Recognition of a DUF3303 protein by a nanobody

The target is a DUF3303 domain-containing protein from Desulfobotulus, possibly one domain of it: MQNIEIIRICAFNEASREEAVIKAREVIETCHNGGEGVAIWTSTDQSTDMLILLKRKGDIPIKSYSMEGLQIADYFSRFGWISHSLWQDIAPMEEKTSG

The starting nanobody is: DVQLVESGGGLVQAGGSLRVSCAASGRTSSNVAMGWFRQAPGKEREFVAAIWWFIGITYYADSVKGRFTISRDSAKNTVYLQMNSLKPEDTAVYYCAADLGVSSLEGLSEGSYDYWGQGTQVTVSS

Backbone model:
């Protein structure tokens, strides 16, 4: 069972999103776990929007934000509006292994 | 519940380098930030540098930016301050501090830190 923690950033403008993406790449490098389980997504139809996704370990539903997530949400609020949420995968996508 | 032990202070010539370290022990799992402050004789204690523990974002006082680097070793619960291009005005007792409170606190104020080390003397000769 997969859990993810999502920090959605609706940046003030396109330039703020560009700054936020640069900083998010830096955070992956400086995060205490080496950025493992961190992904950065930018919206293709809303040029101000991006996501930082944190993979959360464990089978038990996650009920609280991670310390990493709290620090990310706090810091990235300088770039725009933040939505911070927890998600559980209840129907996993079929995975294919390339050889 | 957290003990902080600084080490690595000493005497160094101007232009030289020194690295101080601070090992945290005890109940360290809640540590959200660690920082360095310094106090020169006859002056107020001032902020030097801080690191947000989990995501590694760093902050520096303007007077040390570009010369000092804060870093951490998560496995050892240890924070380091690499001090390069040292000047006589960097002479001070350097204090390690830990914040176990709120991730939204700015790391620039003494009041943000719950635990303090005893300090280590850094002396920069001209």
């Amino acid at each position: 069972m997969q859990n993810i923690e999502i920090i959605r950033i609706c940046a003030f403008n396109e330039a703020s999103r560009e700054e936020a993406v640069i900083k998010a790449r830096e955070v992956i490098e400086t995060c205490h776990n080496g950025g493992e389980g961190v992904a950065i997504w930018t919206s293709t139809d809303q040029s101000t929007d991006m996501l930082i996704l944190l993979k959360r370990k464990g089978d038990i539903p996650i009920k609280s934000y991670s310390m990493e997530g709290l620090q990310i949400a706090d810091y990235f609020s300088r770039f725009g509006w933040i939505s911070h949420s927890l998600w559980q995968d209840i129907a996993p996508m079929e995975e294919k292994t390339s050889g | 519940d957290v003990q902080l032990v600084e080490s690595g202070g000493g005497l160094v010539q101007a232009g030289g380098s020194l690295r101080v370290s601070c090992a945290a022990s005890g109940r360290t799992s809640s540590n959200v930030a660690m920082g360095w402050f310094r106090q020169a004789p006859g002056k107020e204690r001032e902020f030097v540098a801080a690191i947000w523990w989990f995501i590694g974002i760093t902050y520096y006082a303007d007077s040390v930016k570009g010369r000092f680097t804060i870093s951490r070793d998560s496995a050892k619960n240890t924070v380091y301050l690499q001090m390069n291009s040292l000047k006589p005005e960097d002479t001070a007792v350097y204090y390690c501090a830990a914040d176990l409170g709120v991730s939204s606190l700015e790391g620039l104020s003494e009041g943000s830190y719950d635990y303090w080390g005893q300090g280590t003397q850094v002396t920069v000769s001209s």

All structures here are computed, so every effect on binding is a prediction rather than a measurement. Numbering is sequential along each chain and follows no antibody scheme.

The nanobody rests its CDR2 loop on a mostly helical surface. Its W52 lies against target Q71 and Y75, and its I57 against V27 and Y75. Between them, F54 meets target H32, M67, E68 and Q71, while I55 meets V27, E68, Q71 and I72. The backbone of this pair hydrogen-bonds to target T30, H32 and Q71. Further bonds link the backbone of binder V32 to Q71, and framework R72 to the backbone of T30. Each variant is compared with the parent, the best design up to that point.

1. In the F54H/V102L variant, the predicted interaction with the target is greatly weakened. The complex cannot be modelled reliably, so no new contacts explain the loss. Binder F54 lies in the middle of the interface and V102 makes no lasting contact, but their effects cannot be separated. The starting design remains the parent.

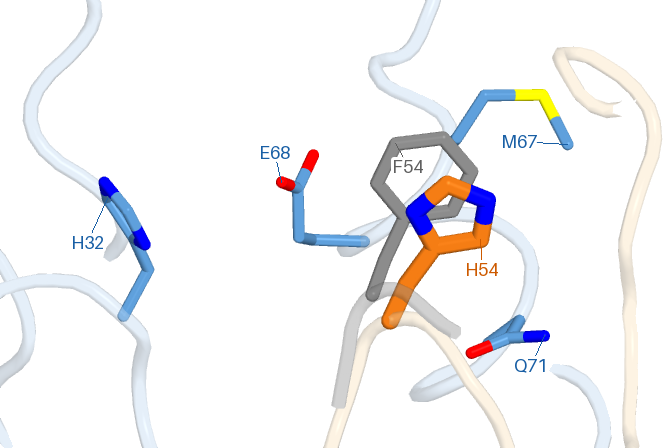
F54H is shown with the old side chain gray, the new one orange, and target H32, M67, E68 and Q71 blue. The close-ups each come from a single predicted structure, whose polar contacts are dashed; the text goes by what most predictions agree on, which may be fewer bonds.

2. The likely effect of W52Y, F54H, I57L and G101T is that binding gets stronger. Y52 keeps an aromatic ring against target Q71 and Y75 and adds a hydrogen bond to D74. H54 retains the phenylalanine's contacts and makes another bond to Q71, while L57 extends its reach to target E26 and F76. T101 stays clear of the interface. Binder I55 also gains a backbone bond to target C31, and Y59 settles against R78. Adding polar bonds without sacrificing packing plausibly explains the gain. This variant becomes the parent.

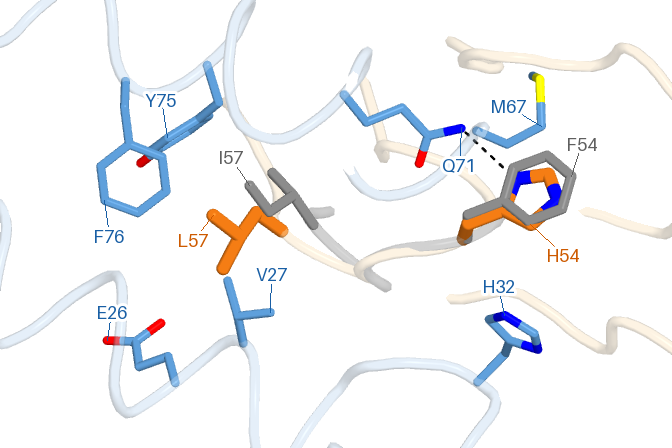
F54H and I57L are shown with target E26, V27, H32, M67, Q71, Y75 and F76.

3. Of the parent and the S29D/V32H/V102L/S103N variant, the better predicted binder is the variant. Binder H32 adds a hydrogen bond to target D74, and the longer L102 reaches M67 as well as L70, a nonpolar patch suited to leucine. D29 makes no lasting contact and N103 only grazes D74. All four substitutions are carried forward, with no way to divide the credit. The new parent contains both substitutions of variant 1, suggesting that their value depends on their surroundings.

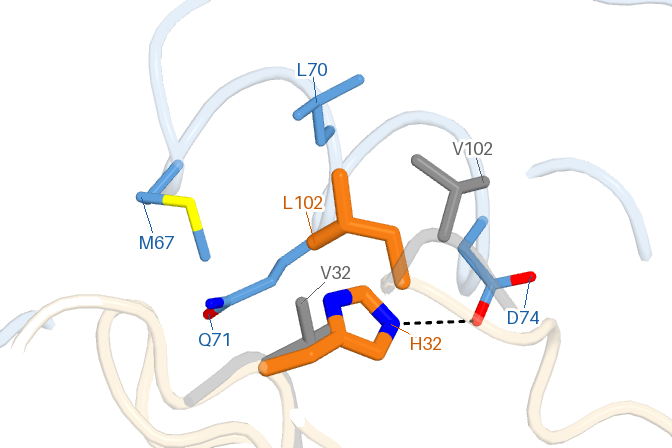
V32H and V102L are shown with target M67, L70, Q71 and D74.

4. When it comes to A33S and L105D, predicted binding gets much worse. Binder position 33 stays off the target, but position 105 loses its backbone bond to target D74, and binder H32 loses its bond there too. Repulsion between the two aspartates is a plausible cause. The parent is kept.

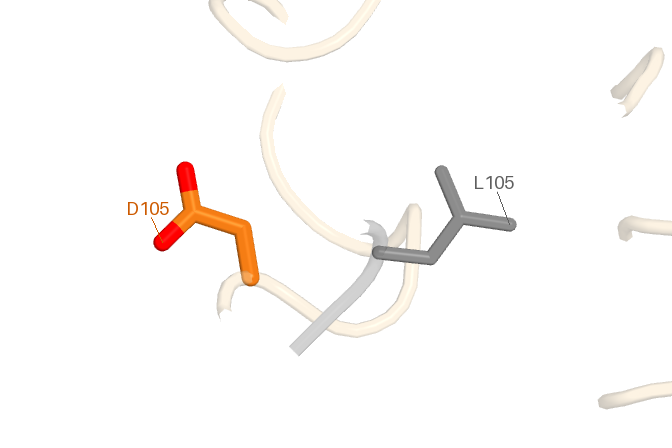
L105D is shown with the old binder laid onto the new pose.

5. In the S30R/W53N/G56F/Y59A variant, the modelled interaction is greatly weakened. Alanine removes the ring that lies against target Y75 and R78, along with a hydrogen bond to R78. The other three positions only skim the target in the parent. No dependable structure emerges to locate the fault, and the parent stands.

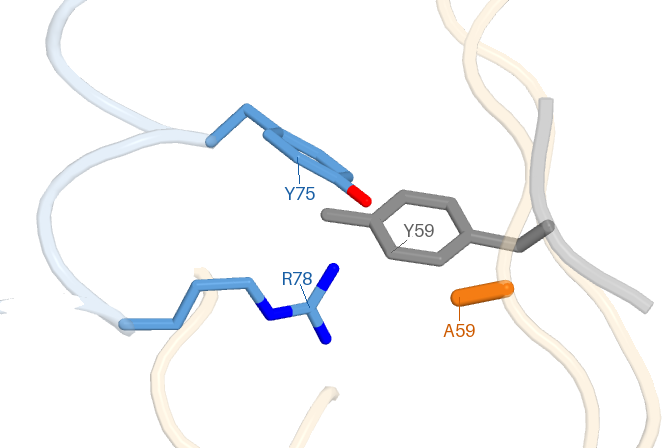
Y59A is shown with target Y75 and R78.

6. The likely effect of D99S and L105D is that binding gets weaker. Binder position 99 remains outside the interface, and D105 again forfeits the backbone bond to target D74. Binder H32 and H54 also lose bonds, to D74 and Q71 respectively. The backbone of S104 now bonds to D74, which may explain why the loss is milder than in variant 4. Neither substitution is kept.

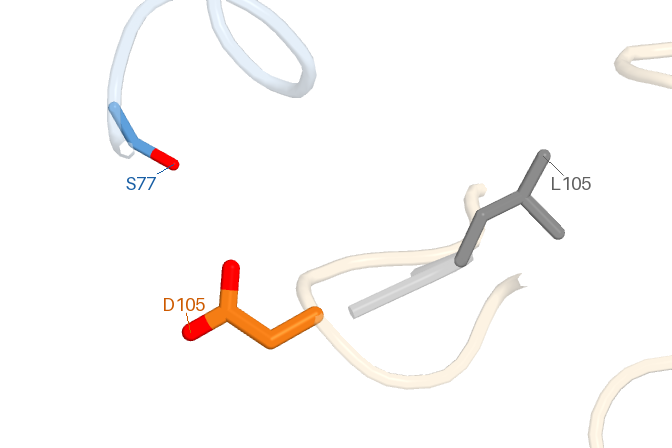
L105D is shown near target S77, with the old binder laid onto the new pose.

7. Of the parent and the Y52L/H54Y/L57E/L105I variant, the better predicted binder is the parent, by far. The nanobody shifts: L52 touches only target Y75, Y54 loses hold of target H32, and I55 gives up its backbone bonds to T30 and C31. E57 forms a salt bridge with target K23, apparently too little to compensate. The parent is retained.

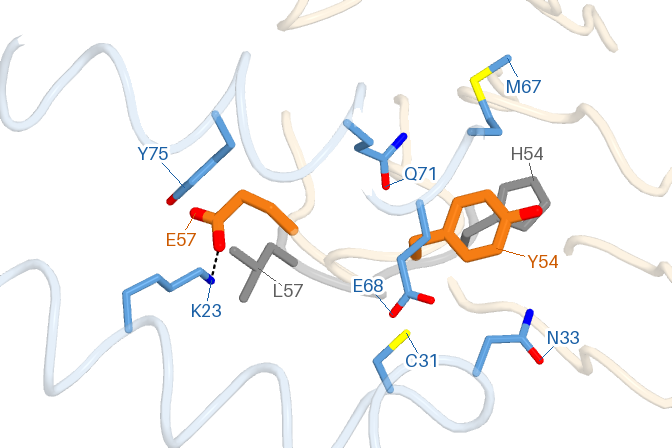
H54Y and L57E are shown with target K23, C31, N33, M67, E68, Q71 and Y75.

8. With H32S, Y52R, W53Q and L105H, computed binding gets much worse. Binder positions 32, 52 and 105 all bond to target D74 in the parent, so replacing them together may dismantle that network. Arginine could in principle pair with the aspartate, but no credible complex emerges. The variant is dropped.

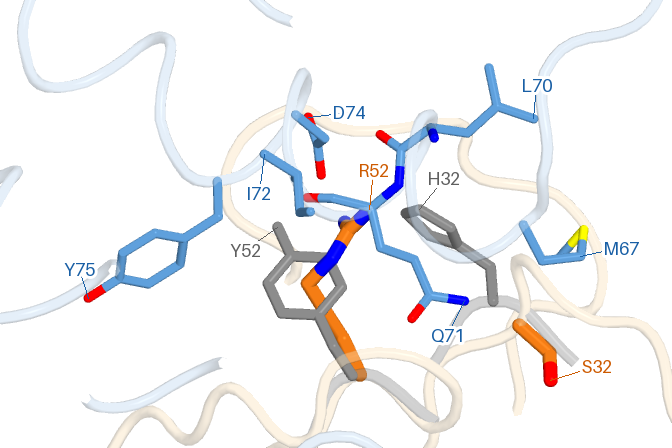
Y52R and H32S are laid onto the earlier pose, beside target M67, L70, Q71, I72, D74 and Y75.

9. In the N31T/I55P/Y59F/S104L variant, the predicted interaction is greatly weakened. Its placement is uncertain, so any explanation rests on the parent's contacts. Proline removes the amide hydrogen from position 55, whose backbone bonds to target T30, C31 and Q71. F59 and L104 lack the hydroxyls that bond to target R78 and D74, while binder position 31 is peripheral. The parent stands.

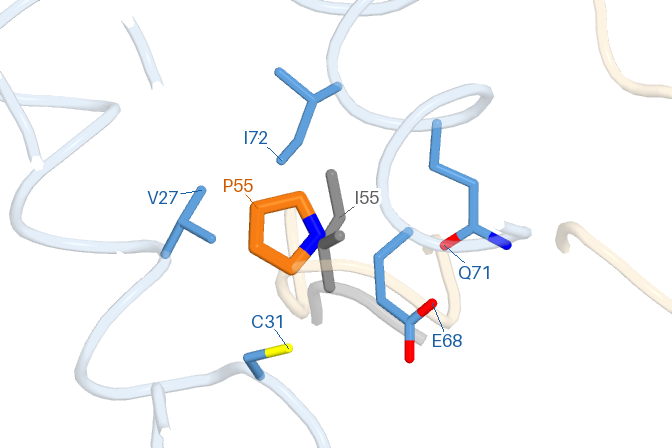
I55P is laid onto the earlier pose, beside target V27, C31, E68, Q71 and I72.

10. The likely effect of Y52W, H54F, L57I and L102P is that binding gets much weaker. The first three restore the starting CDR2, which still packs but loses the side-chain bonds to target D74 and Q71 and the backbone bond to C31. P102 also leaves target M67 and L70. The result fits variant 2, although proline may share the blame. Nothing is carried forward.

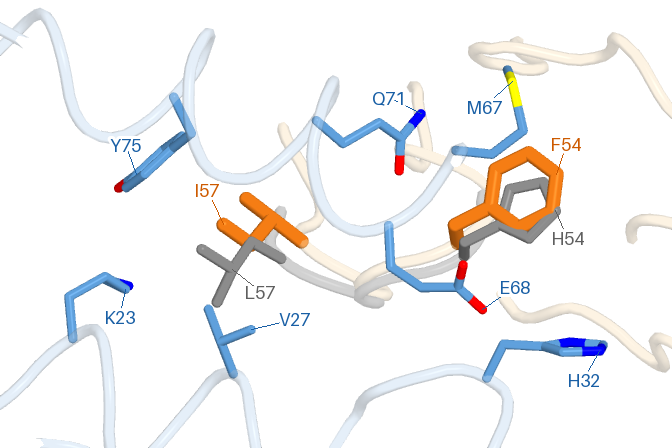
H54F and L57I are shown with target K23, V27, H32, M67, E68, Q71 and Y75.

11. Of the parent and the N31F/Y52D variant, the parent is expected to bind far better, and is kept. The variant finds no convincing position. Aspartate probably suits position 52 poorly, removing the ring that meets target Q71 and Y75 and bringing a like charge toward D74. The bulkier binder F31 may also contribute.

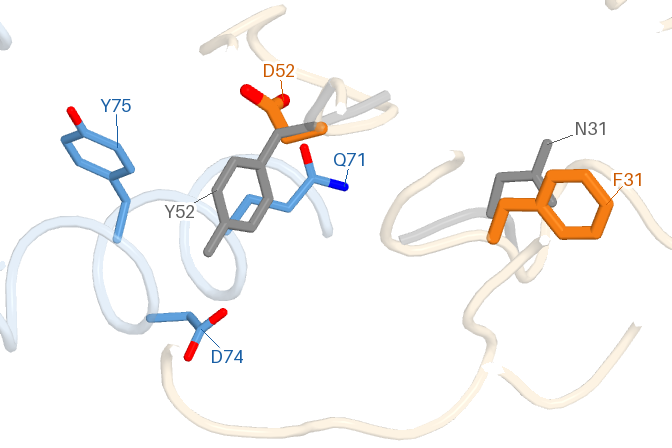
Y52D and N31F are laid onto the earlier pose, beside target Q71, D74 and Y75.

12. When it comes to H54V and G56T, predicted binding gets much worse. V54 still meets target M67, E68 and Q71, but loses target H32 and the side-chain bond to Q71. T56 presses against target T30, while binder I55 and R72 lose their bonds to the backbone of C31 and T30. Two beta-branched residues may distort this closely fitted turn. The parent stays.

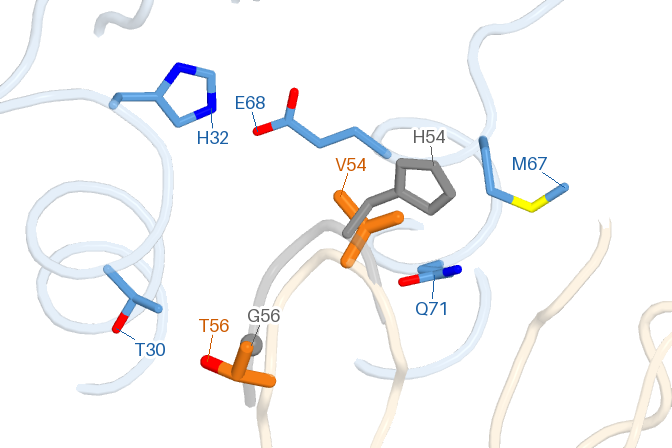
H54V and G56T are shown with target T30, H32, M67, E68 and Q71.

13. In the N31H/G56P/Y59H/L102S variant, the modelled interaction is greatly weakened. Binder H31 remains peripheral, and H59 still meets target Y75 and bonds to R78. P56, however, lies against target T30 and C31, and nearby H54 loses target H32 and its side-chain bond to Q71. The small, polar S102 largely abandons target M67 and L70. A disturbed turn and lost packing are both plausible causes, and the variant is dropped.

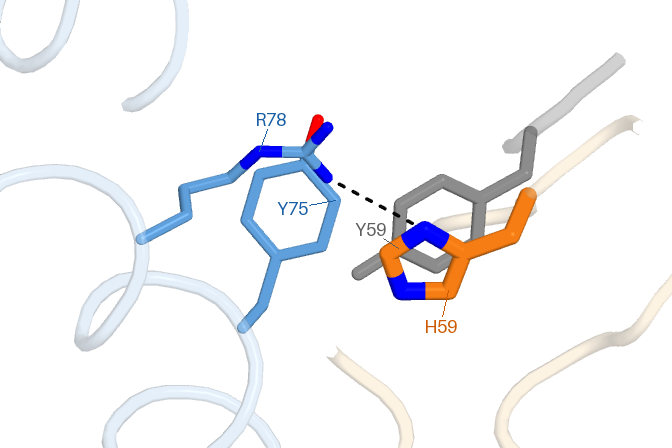
Y59H is shown with target Y75 and R78.

14. The likely effect of N31M and Y59M is that binding gets stronger. The contacts do not explain why. M31 only brushes target M67 and Q71, as the asparagine does, and M59 keeps target Y75 but gives up R78. Binder H32 also loses its bond to D74, so both this bond and the R78 contact appear dispensable. The variant becomes the parent.

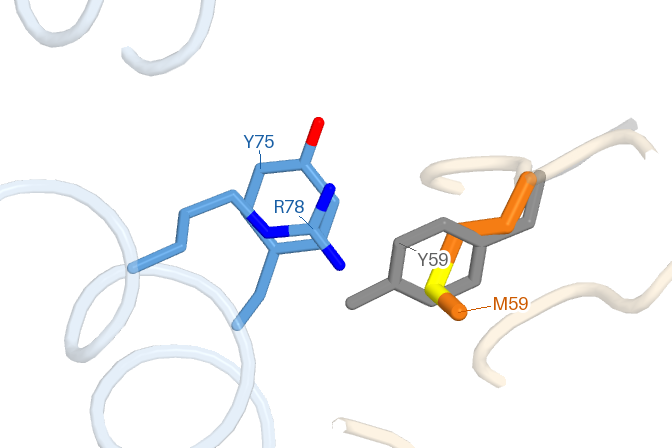
Y59M is shown with target Y75 and R78.

15. Of the parent and the I55R/T58F variant, the better predicted binder is the parent, by a wide margin. The variant yields no trustworthy complex. Binder I55 nestles against target V27 and I72, where a long, charged side chain probably fits badly despite the nearby E68. Binder T58 merely grazes Y75, though a cost from phenylalanine cannot be excluded. The parent is kept.

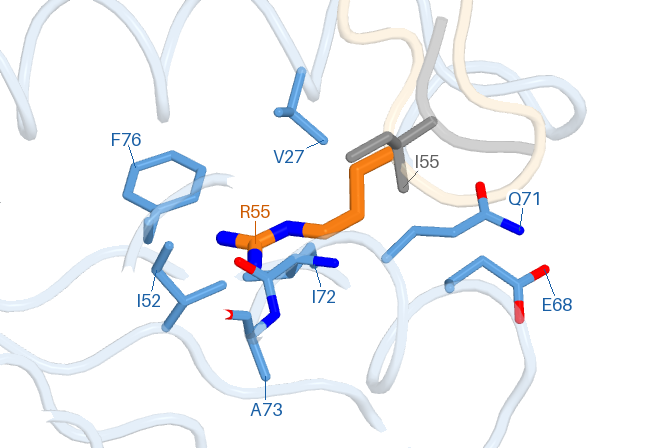
I55R is laid onto the earlier pose, beside target V27, I52, E68, Q71, I72, A73 and F76.

16. With Y52F and L105P, computed binding gets much worse. Phenylalanine lacks the hydroxyl and proline the amide hydrogen, and both positions lose their bonds to target D74. Binder H54 also loses target H32 and a bond to Q71. Binder H32 regains its bond to D74, but this seems a poor replacement. The parent stands.

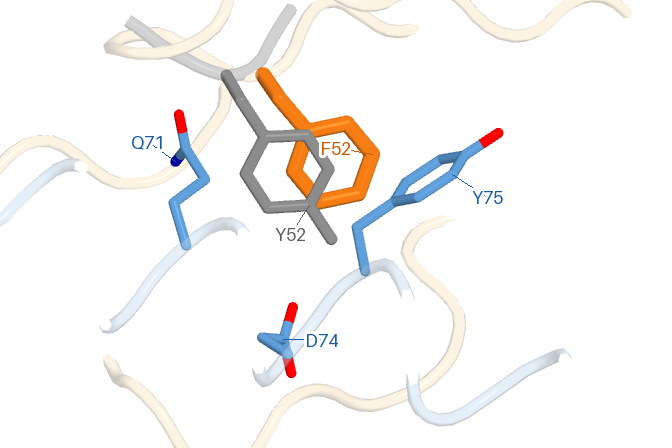
Y52F is shown with target Q71, D74 and Y75.

The best design overall is variant 14, which has a confidently modelled interface and is predicted to bind far better than the start. It carries S29D, N31M, V32H, W52Y, F54H, I57L, Y59M, G101T, V102L and S103N.

Its sequence is: DVQLVESGGGLVQAGGSLRVSCAASGRTDSMHAMGWFRQAPGKEREFVAAIYWHIGLTMYADSVKGRFTISRDSAKNTVYLQMNSLKPEDTAVYYCAADLTLNSLEGLSEGSYDYWGQGTQVTVSS

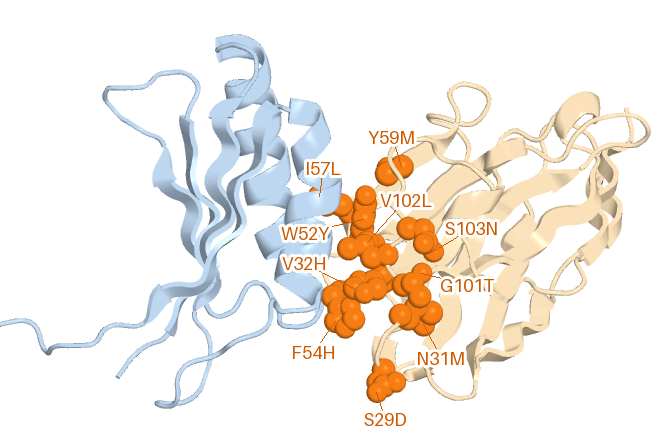
The final complex is shown with the target pale blue, the binder pale orange, and side chains that differ from the start as orange spheres.

The predictions favor a binder whose CDR2 combines close packing with hydrogen bonds. They prefer tyrosine at 52 to cover target Q71 and Y75 while bonding to D74, and histidine at 54 to engage target H32 and Q71. Aliphatic side chains at 55 and 57 suit the surface around target V27, and glycine at 56 appears to preserve the turn's backbone bonds. Position 59 packs against target Y75 and need not be aromatic. In CDR3, they favor leucine at 102 against target L70, with a serine hydroxyl at 104 and a free backbone amide at 105 facing D74.

They disfavor acidic residues near target D74, charge at binder position 55, bulk at 56, and proline in these contact loops. Because every variant combines substitutions, each of these preferences is an inference from the series as a whole.